# A computed minibinder on the strand-and-loop face of a DUF3168 protein

The binder covers a face of the target where several neighbouring strands meet an exposed loop. The target is a DUF3168 domain-containing protein from Nitratireductor, and the chain used here may be only one domain of it. Structures and binding effects alike are computed predictions, not measurements.

Target sequence: MLAAAFELQKAVFGTLAADTGLTGALGGEKLYDLAPARTAYPYVTFGPTSTHDWSTDTEQGSEHFFTINVWANGKGRREALQLMDRIDQALMTSPFSVAGHQLVNLRREGSEIHFDEDLIAYHGLIRFRAVIEPV

Starting binder, a minibinder of 92 residues: GEEEVEKLYKALRPKNLPEEGLGAIAEKYMDLLYEILKKYLEKYGEDFEPDDANKFIVEQFKKYLKENGEKLSQDLESLFKILRYRIKKYKQ

Predicted complex (target, then binder):
Amino acid sequence: MLAAAFELQKAVFGTLAADTGLTGALGGEKLYDLAPARTAYPYVTFGPTSTHDWSTDTEQGSEHFFTINVWANGKGRREALQLMDRIDQALMTSPFSVAGHQLVNLRREGSEIHFDEDLIAYHGLIRFRAVIEPV
Amino acid sequence: GEEEVEKLYKALRPKNLPEEGLGAIAEKYMDLLYEILKKYLEKYGEDFEPDDANKFIVEQFKKYLKENGEKLSQDLESLFKILRYRIKKYKQ
């Protein structure tokens, strides 16, 4: 399960980094596990995760919940929403490979957006659920 | 026979289920899945096409939901996709 979670995060970031519409809108490959201090908006971070056993009697499997965060301070919430939509399209339109594993199912669970008064920026997030099996 | 039903069931059902997420939905419907597999194998035998079996399973679940006034949730739809993958793998 832990190896699957690591490979899933790598695959998600790799897929997003390869989406030229997303990286163009970000002004570069601004995708972080932990964003550097004073990172310029907009940018994307990999958010909270949880992992659960999804094995059968004969095959191993795991269920993963993960979050992608968008941080943007464009006029109003429009830039954050456009970035969130691009992320959703990048992950959901075409299957992506997870090294040593099969991505059996991927689903968007929901999304949220709010204005963070301390950061003077919009924070958008998209939650996903994946089921993966080792090959 | 029942040996074949049990073998297929064990290849499809989650062995250990978390209390939340897909685990909660899968646990709720595991007895139903077993009965559906039993019905299918008794009618069509072990030499089945995975897509035909998957279609039958989905149709039987939807019939059950309708008869019991239950809605088709997004979680249950995800379970169907997982079952489709596992049925295909079982027949490989």

The target's loop runs from Trp54 to Gly61 and carries the acidic residues Asp57 and Glu59. The strands beside it offer a mixed surface: basic Arg107 and Arg129, acidic Glu63, Glu109 and Glu133, and greasy patches at Phe65, Val104 and Val131. In the starting model, two parts of the binder meet this face. Helix 1 and the loop after it, from Lys10 to Ala26, lie along the target's loop and His52, Glu63 and Arg129. Helix 4, from Gln74 to Lys89, crosses the strands and reaches back to Trp54, Thr56 and Glu59. Each step below is compared with the running best, which at first is the starting design.

1. The first step makes the mutation Ala11 to Ile in helix 1, and computed binding stays about level, so the running best is kept. Ala11 only grazes the target's Thr56 and Thr58. Ile11 packs against Thr58, and its backbone hydrogen-bonds to Thr56. Meanwhile the binder's Arg13 loses its salt bridge with Asp57, and Arg86 no longer packs on Thr56. The gains and losses plausibly offset each other.

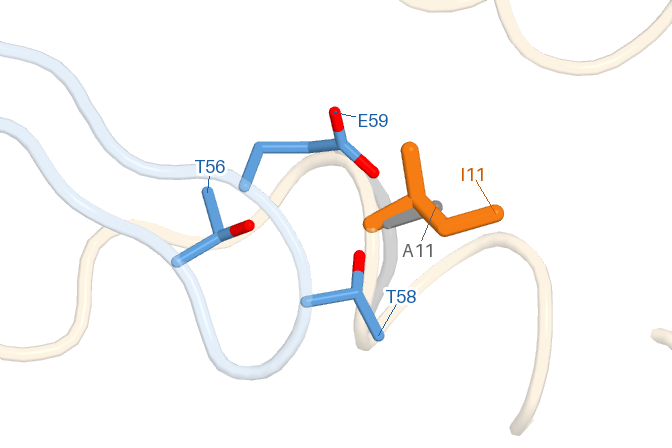
Close-up of Ala11 to Ile near the target's Thr56, Thr58 and Glu59, with the old side chain gray, the new one orange and the target's residues blue. Here and below, any dashes link polar atoms that lie close in one sampled model; the text counts only contacts that most of the models share.

2. The second step changes Pro14 to Phe in the loop after helix 1. The mutation is computed to be highly unfavorable and is not carried forward. Pro14 packs on the target's Trp54, whereas the Phe14 variant has no placement that the modelling can trust. The likely reason is size: Phe is much bulkier than Pro.

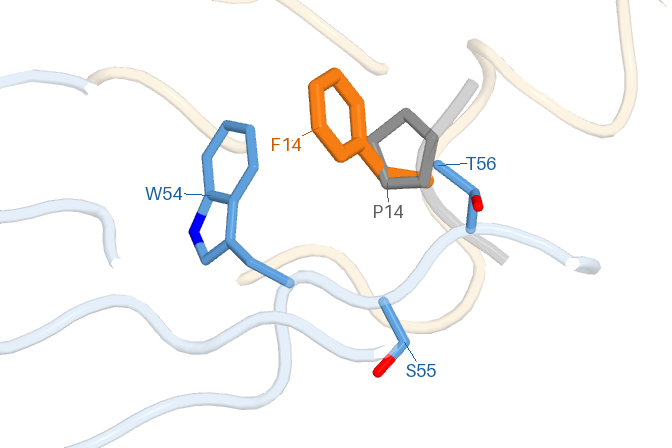
Close-up of Pro14 to Phe near the target's Trp54, Ser55 and Thr56.

3. Next comes Asn16 to His, in the same loop. The predicted effect is neutral, and the running best stands. Both side chains sit at the fringe of the contact, just brushing the target's Asp53 and Ser55. With so little contact before or after, a small effect is unsurprising.

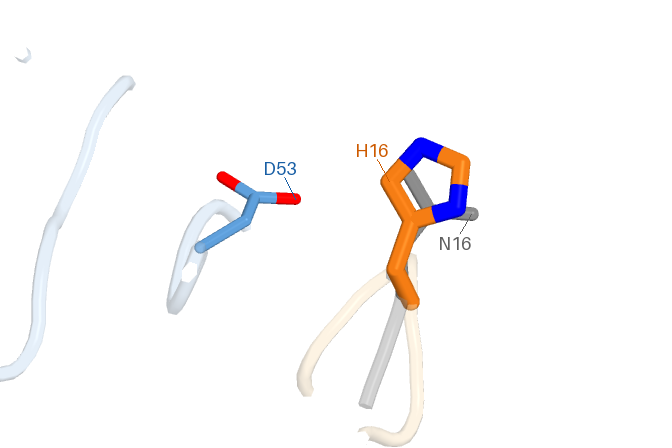
Close-up of Asn16 to His near the target's Asp53.

4. Glu20 to Gln, also in the loop, is neither favored nor disfavored by the calculation, and the running best does not change. Glu20 lies at the margin of the target's Glu63, and Gln20 remains there. The mutation removes a negative charge near another one, but the contact is probably too slight for this to matter.

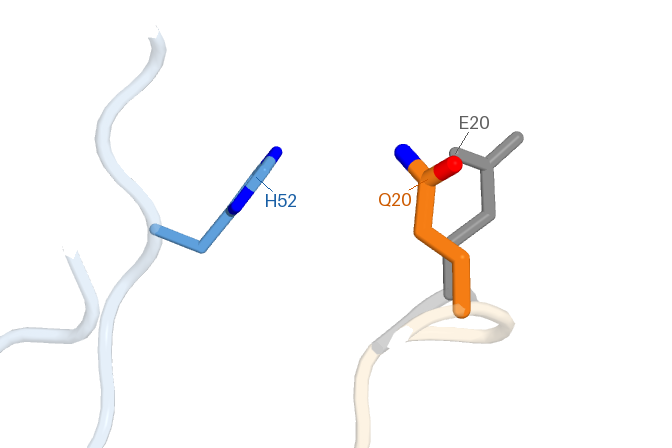
Close-up of Glu20 to Gln near the target's His52.

5. The fifth step replaces Lys15 with Asn. Computed binding goes down, and Lys15 is retained. In the running best, Lys15 pairs backbone to backbone with the target's Ser55 and packs on Thr56 and Asp57. The model of the Asn15 variant is too uncertain to show what replaces these contacts. Asn is shorter and uncharged, so it may suit the acidic surroundings of Asp57 less well.

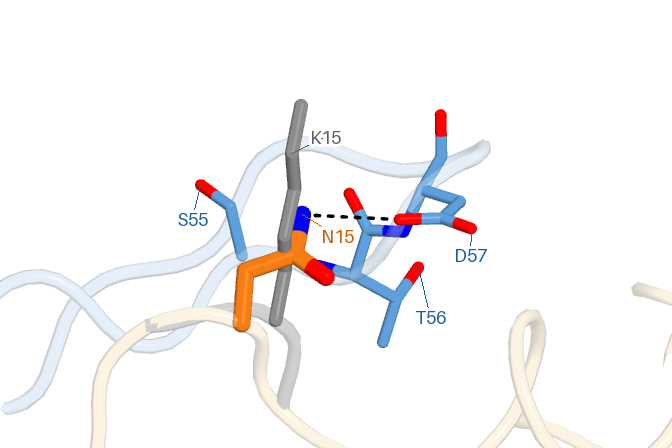
Close-up of Lys15 to Asn near the target's Ser55, Thr56 and Asp57.

6. The same position now takes a large aromatic side chain, Lys15 to Tyr. The predicted effect is strongly negative, and the mutation is dropped. Again the variant lacks a dependable pose, so the fate of the pairing with Ser55 and the packing on Thr56 and Asp57 is unknown. Tyr has bulk but, like Asn, lacks the positive charge of Lys, which may be what this acidic stretch favors.

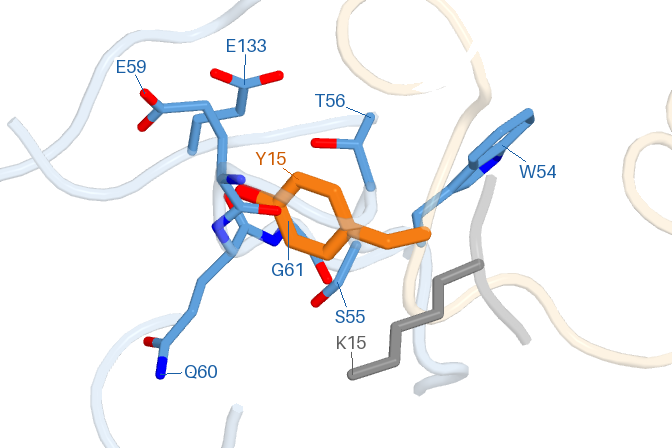
Close-up of Lys15 to Tyr, with the variant laid onto the earlier design's pose, near the target's Trp54, Ser55, Thr56, Glu59, Gln60, Gly61 and Glu133.

7. Lys15 to Ser tests a small polar side chain there. It is disfavored by the calculation, though less severely than Tyr, and the running best is unchanged. No reliable interface emerges for Ser15 either. Ser has neither the length nor the charge of Lys, which fits the pattern of the two previous steps.

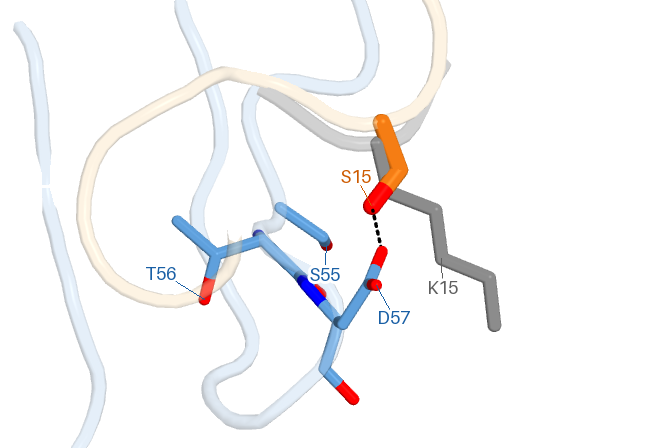
Close-up of Lys15 to Ser near the target's Ser55, Thr56 and Asp57.

8. The eighth step moves to helix 4 with Gln74 to Glu. Computed binding hardly moves, and Gln74 stays. Gln74 packs on the target's Arg107 and hydrogen-bonds to it through its backbone. Glu74 keeps the packing and adds a salt bridge with Arg107, but the backbone bond disappears. One interaction seems to be traded for another.

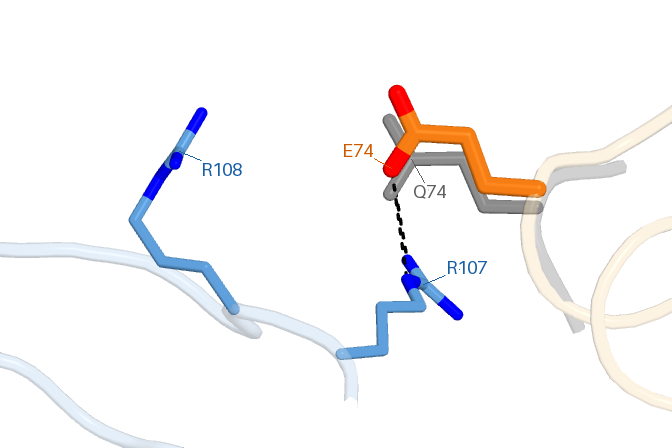
Close-up of Gln74 to Glu near the target's Arg107 and Arg108.

9. One turn further along helix 4, Ser78 is changed to Asp. The predicted effect is positive, and Asp78 enters the running best. Ser78 hydrogen-bonds to the target's Asn105, Arg107 and Arg129. Asp78 keeps the bond to Asn105, packs on it, and forms salt bridges with both arginines, while Gln74 loses its backbone bond to Arg107. A negative charge between two positive ones is a plausible source of the gain.

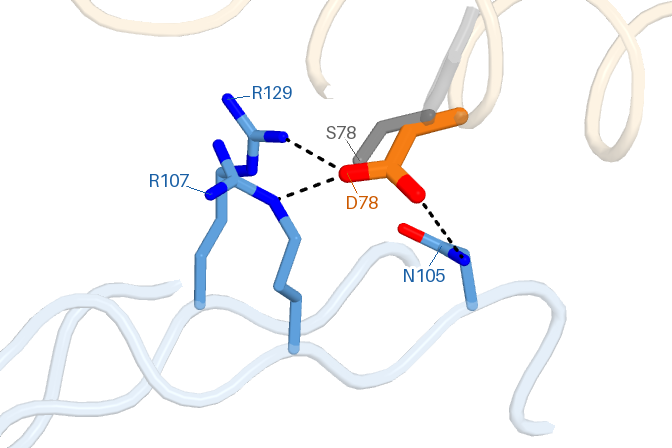
Close-up of Ser78 to Asp near the target's Asn105, Arg107 and Arg129.

10. Arg86 to Tyr, near the end of helix 4, is strongly disfavored by the calculation, and the running best keeps Arg86. The arginine's side chain hydrogen-bonds to the backbone of the target's Trp54, packs on Thr56 and forms a salt bridge with Glu133. The Tyr86 variant yields no interface that can be relied on. Tyr cannot supply the positive charge that faces Glu133, which probably contributes to the loss.

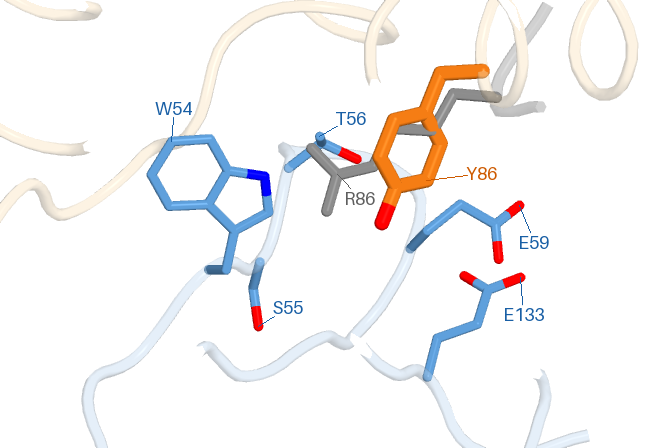
Close-up of Arg86 to Tyr near the target's Trp54, Ser55, Thr56, Glu59 and Glu133.

11. The eleventh step changes Leu22 to Pro in the long loop. Computed binding goes up, and Pro22 joins the running best. Leu22 packs on the target's Trp54 and Arg129 and hydrogen-bonds to Glu63 through its backbone. Pro22 packs on Phe65 and Arg129 instead, while its neighbours compensate: Gly23 takes over the backbone bond to Glu63, and Leu17 packs on Trp54. In helix 4, Asp78 now packs on Arg107, but Asp75 and Asp78 both lose their salt bridges with Arg129. These mixed changes do not clearly explain the gain.

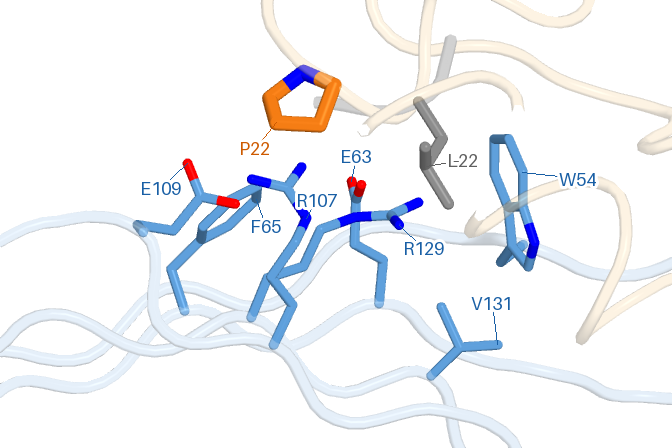
Close-up of Leu22 to Pro near the target's Trp54, Glu63, Phe65, Arg107, Glu109, Arg129 and Val131.

12. Val58 to Lys, in helix 3, leaves computed binding about where it was, and the running best is kept. Neither side chain has a lasting contact with the target. The only recorded shift is elsewhere, where Ile82 stops packing on Asn105. A position away from the interface would be expected to have little influence.

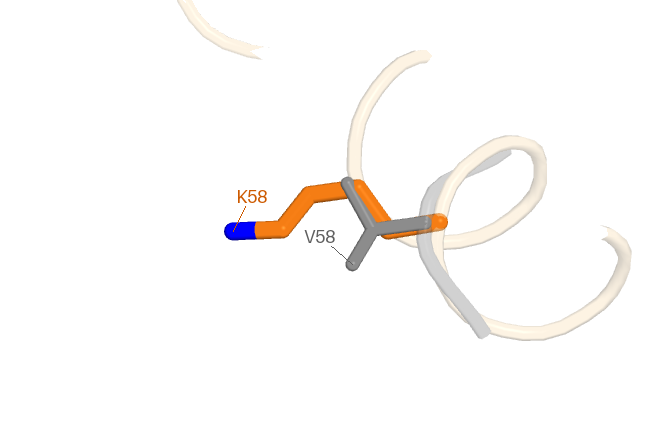
Close-up of Val58 to Lys, with no target residue close enough to be drawn.

13. Lys89 to Ala, at the far end of helix 4, is computed to be highly unfavorable, and Lys89 remains. Lys89 packs on the target's Glu59 and forms salt bridges with Glu59 and Glu133; Ala89 makes no stable contact. Other changes are mixed. Ala11 and Gln74 gain backbone bonds to Thr56 and Arg107, and Asp78 regains its salt bridge with Arg129, but Arg13 loses its salt bridge with Asp57, Pro22 its packing on Arg129 and Gly23 its bond to Glu63. Losing a positive charge that serves two acidic residues is the likeliest cause.

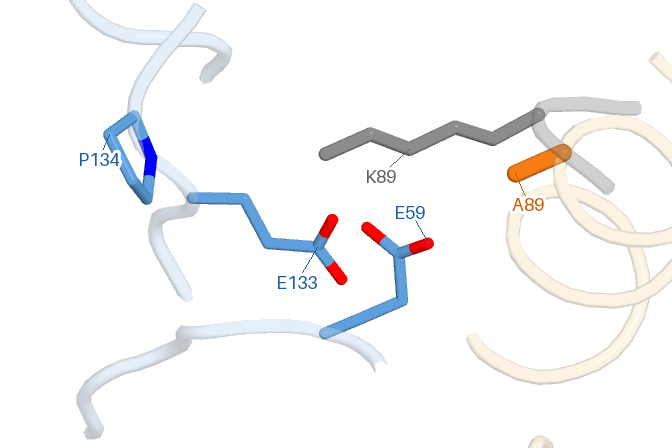
Close-up of Lys89 to Ala near the target's Glu59, Glu133 and Pro134.

14. Two mutations are made together, Leu12 to Phe in helix 1 and Asp75 to Glu in helix 4. The predicted effect of the pair is negative, and neither is carried forward. Residue 12 merely touches the target's Thr56 in either form. Asp75 has a salt bridge with Arg107, which Glu75 reduces to a glancing contact. Elsewhere there are both gains and losses, so this step alone cannot say which mutation is responsible.

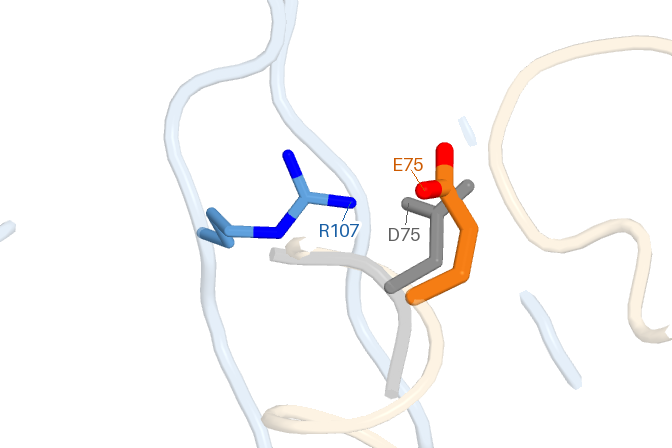
Close-up of Asp75 to Glu near the target's Arg107.

15. Leu12 to Phe is now made alone. The calculation finds no real difference, and Leu12 stays. Phe12 still only skims Thr56. Asp78 regains its salt bridge with Arg129 and Ile82 packs on Trp54, while Arg13 loses its salt bridge with Asp57. Comparison with the previous step points to Asp75 to Glu as the harmful half of that pair, perhaps because the longer side chain fits less well beside Arg107.

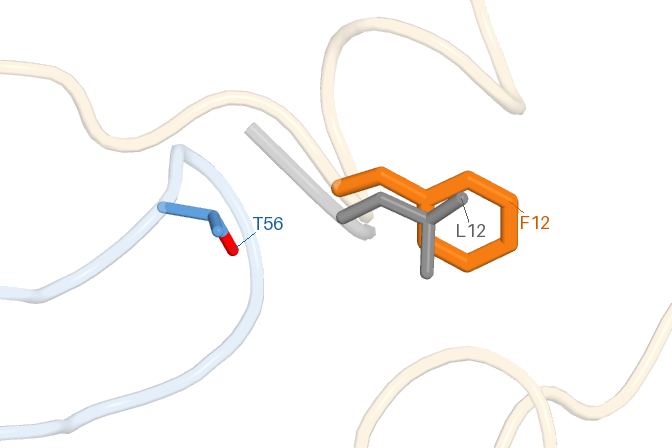
Close-up of Leu12 to Phe near the target's Thr56.

16. Arg86 to Glu reverses the charge at this helix 4 position. Computed binding goes down sharply, and Arg86 is kept. Its bond to the backbone of Trp54, its packing on Thr56 and its salt bridge with Glu133 have no trustworthy counterpart in the variant. Glu would put a negative charge where Arg faces Glu133, and repulsion is a reasonable explanation.

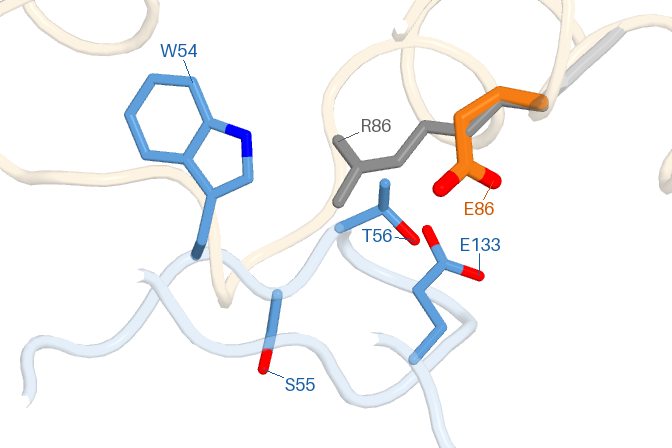
Close-up of Arg86 to Glu, with the variant laid onto the earlier design's pose, near the target's Trp54, Ser55, Thr56 and Glu133.

17. Arg13 to Tyr and Lys15 to Ile are made together in the loop after helix 1. The pair is computed to be highly unfavorable, and the running best is unchanged. Arg13 has a salt bridge with the target's Asp57; Lys15 pairs with Ser55 and packs on Ser55, Thr56 and Asp57. The double variant settles into no convincing pose. Both mutations remove positive charge near Asp57, but their separate shares cannot be told apart.

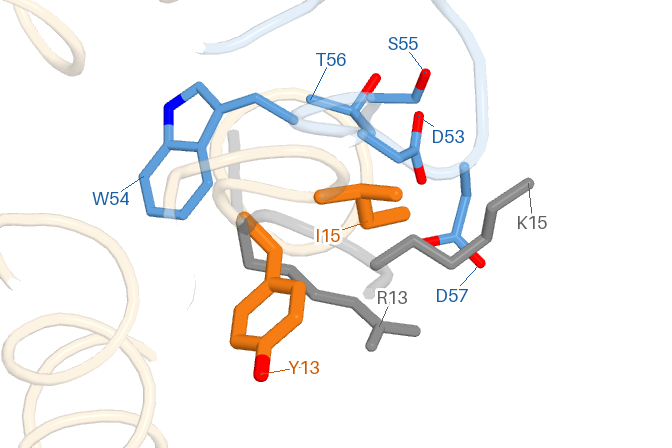
Close-up of Lys15 to Ile and Arg13 to Tyr, with the variant laid onto the earlier design's pose, near the target's Asp53, Trp54, Ser55, Thr56 and Asp57.

18. Another pair follows, Leu12 to Gln in helix 1 and Pro18 to His in the loop. The pair is favored by the calculation, and both mutations enter the running best. Gln12, like Leu12, only grazes Thr56. Pro18 packs on the target's Trp54, whereas His18 packs on His52 and Glu63 and hydrogen-bonds to Glu63. Ala11 gains a backbone bond to Thr56, but Arg13 loses its salt bridge with Asp57, Pro22 its packing on Arg129 and Gly23 its bond to Glu63. The polar contact of His18 may help, but neither mutation is tested alone.

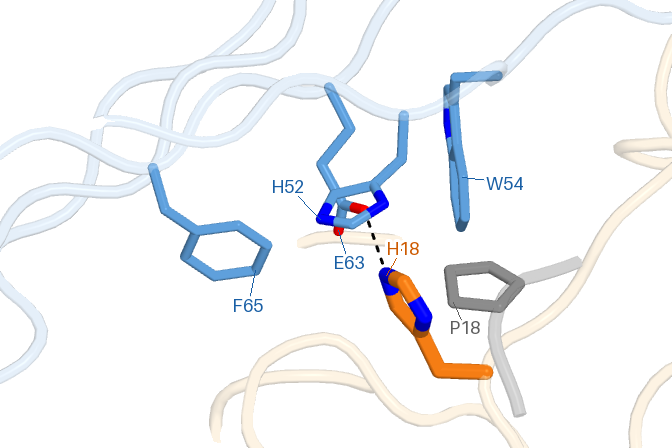
Close-up of Pro18 to His near the target's His52, Trp54, Glu63 and Phe65.

19. Arg86 to Tyr is tried again, now on the updated running best. The predicted effect is once more strongly negative, and Arg86 stays. It has the same three interactions as before, with the backbone of Trp54, with Thr56 and with Glu133, and the Tyr86 variant again gives no credible placement. The earlier inference still holds: Tyr lacks the charge to answer Glu133.

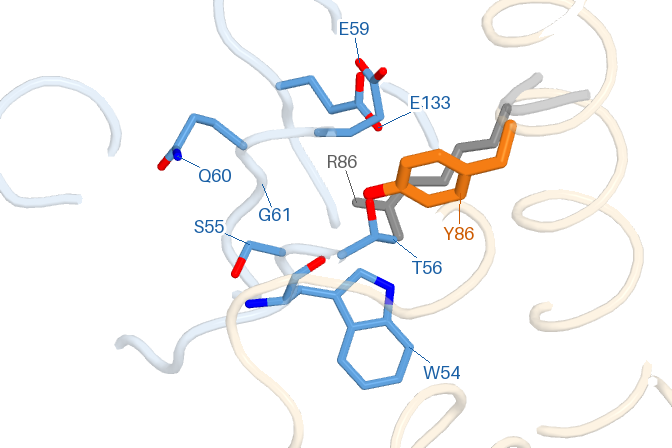
Close-up of Arg86 to Tyr, with the variant laid onto the earlier design's pose, near the target's Trp54, Ser55, Thr56, Glu59, Gln60, Gly61 and Glu133.

The overall best is therefore the design from step 18, which carries Leu12 to Gln, Pro18 to His, Leu22 to Pro and Ser78 to Asp. Its computed binding is far better than that of the starting design, and its interface is modelled with confidence.

Final binder: GEEEVEKLYKAQRPKNLHEEGPGAIAEKYMDLLYEILKKYLEKYGEDFEPDDANKFIVEQFKKYLKENGEKLSQDLEDLFKILRYRIKKYKQ

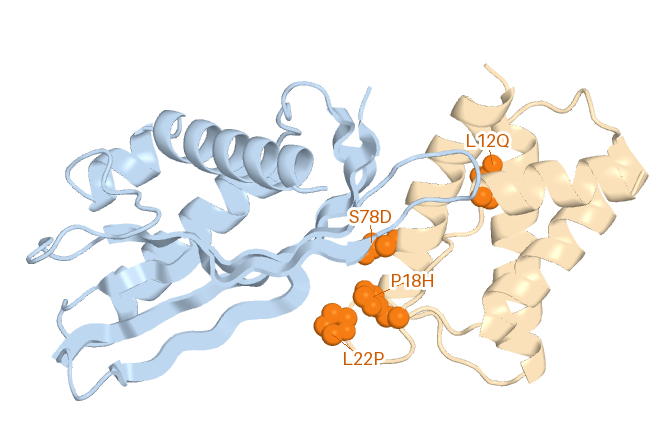
The whole final complex, with the target pale blue, the binder pale orange and the side chains that differ from the start shown as orange spheres.

What this target wants, as far as the predictions show, is a binder whose charges answer its own. Near the acidic residues Asp57, Glu59 and Glu133, they favor positive side chains. Arg86 and Lys89 matter most clearly: Tyr or Glu at 86 and Ala at 89 are all strongly disfavored. Lys15 also appears important, since Asn, Ser and Tyr each lower computed binding, and Ile does so alongside a change at Arg13.

Near Arg107 and Arg129 the preference reverses. Asp is favored over Ser at position 78, and at position 75 Asp appears better than the longer Glu, judging from steps 14 and 15. More negative charge is not always better, however, since Glu at position 74 brings no gain.

Along the loop after helix 1, the predictions favor compact Pro14 against Trp54 over bulky Phe, and Pro over Leu at position 22, though the contacts leave the second preference unexplained. His18, with its polar contact to Glu63, is promising but is tested only together with Gln12. Positions 11, 16, 20 and 58 tolerate the single mutations tried, as position 12 does with Phe, so they offer less leverage. The changes to avoid are those that remove or reverse the positive charges facing the acidic residues, or that put a large aromatic ring at position 14, 15 or 86.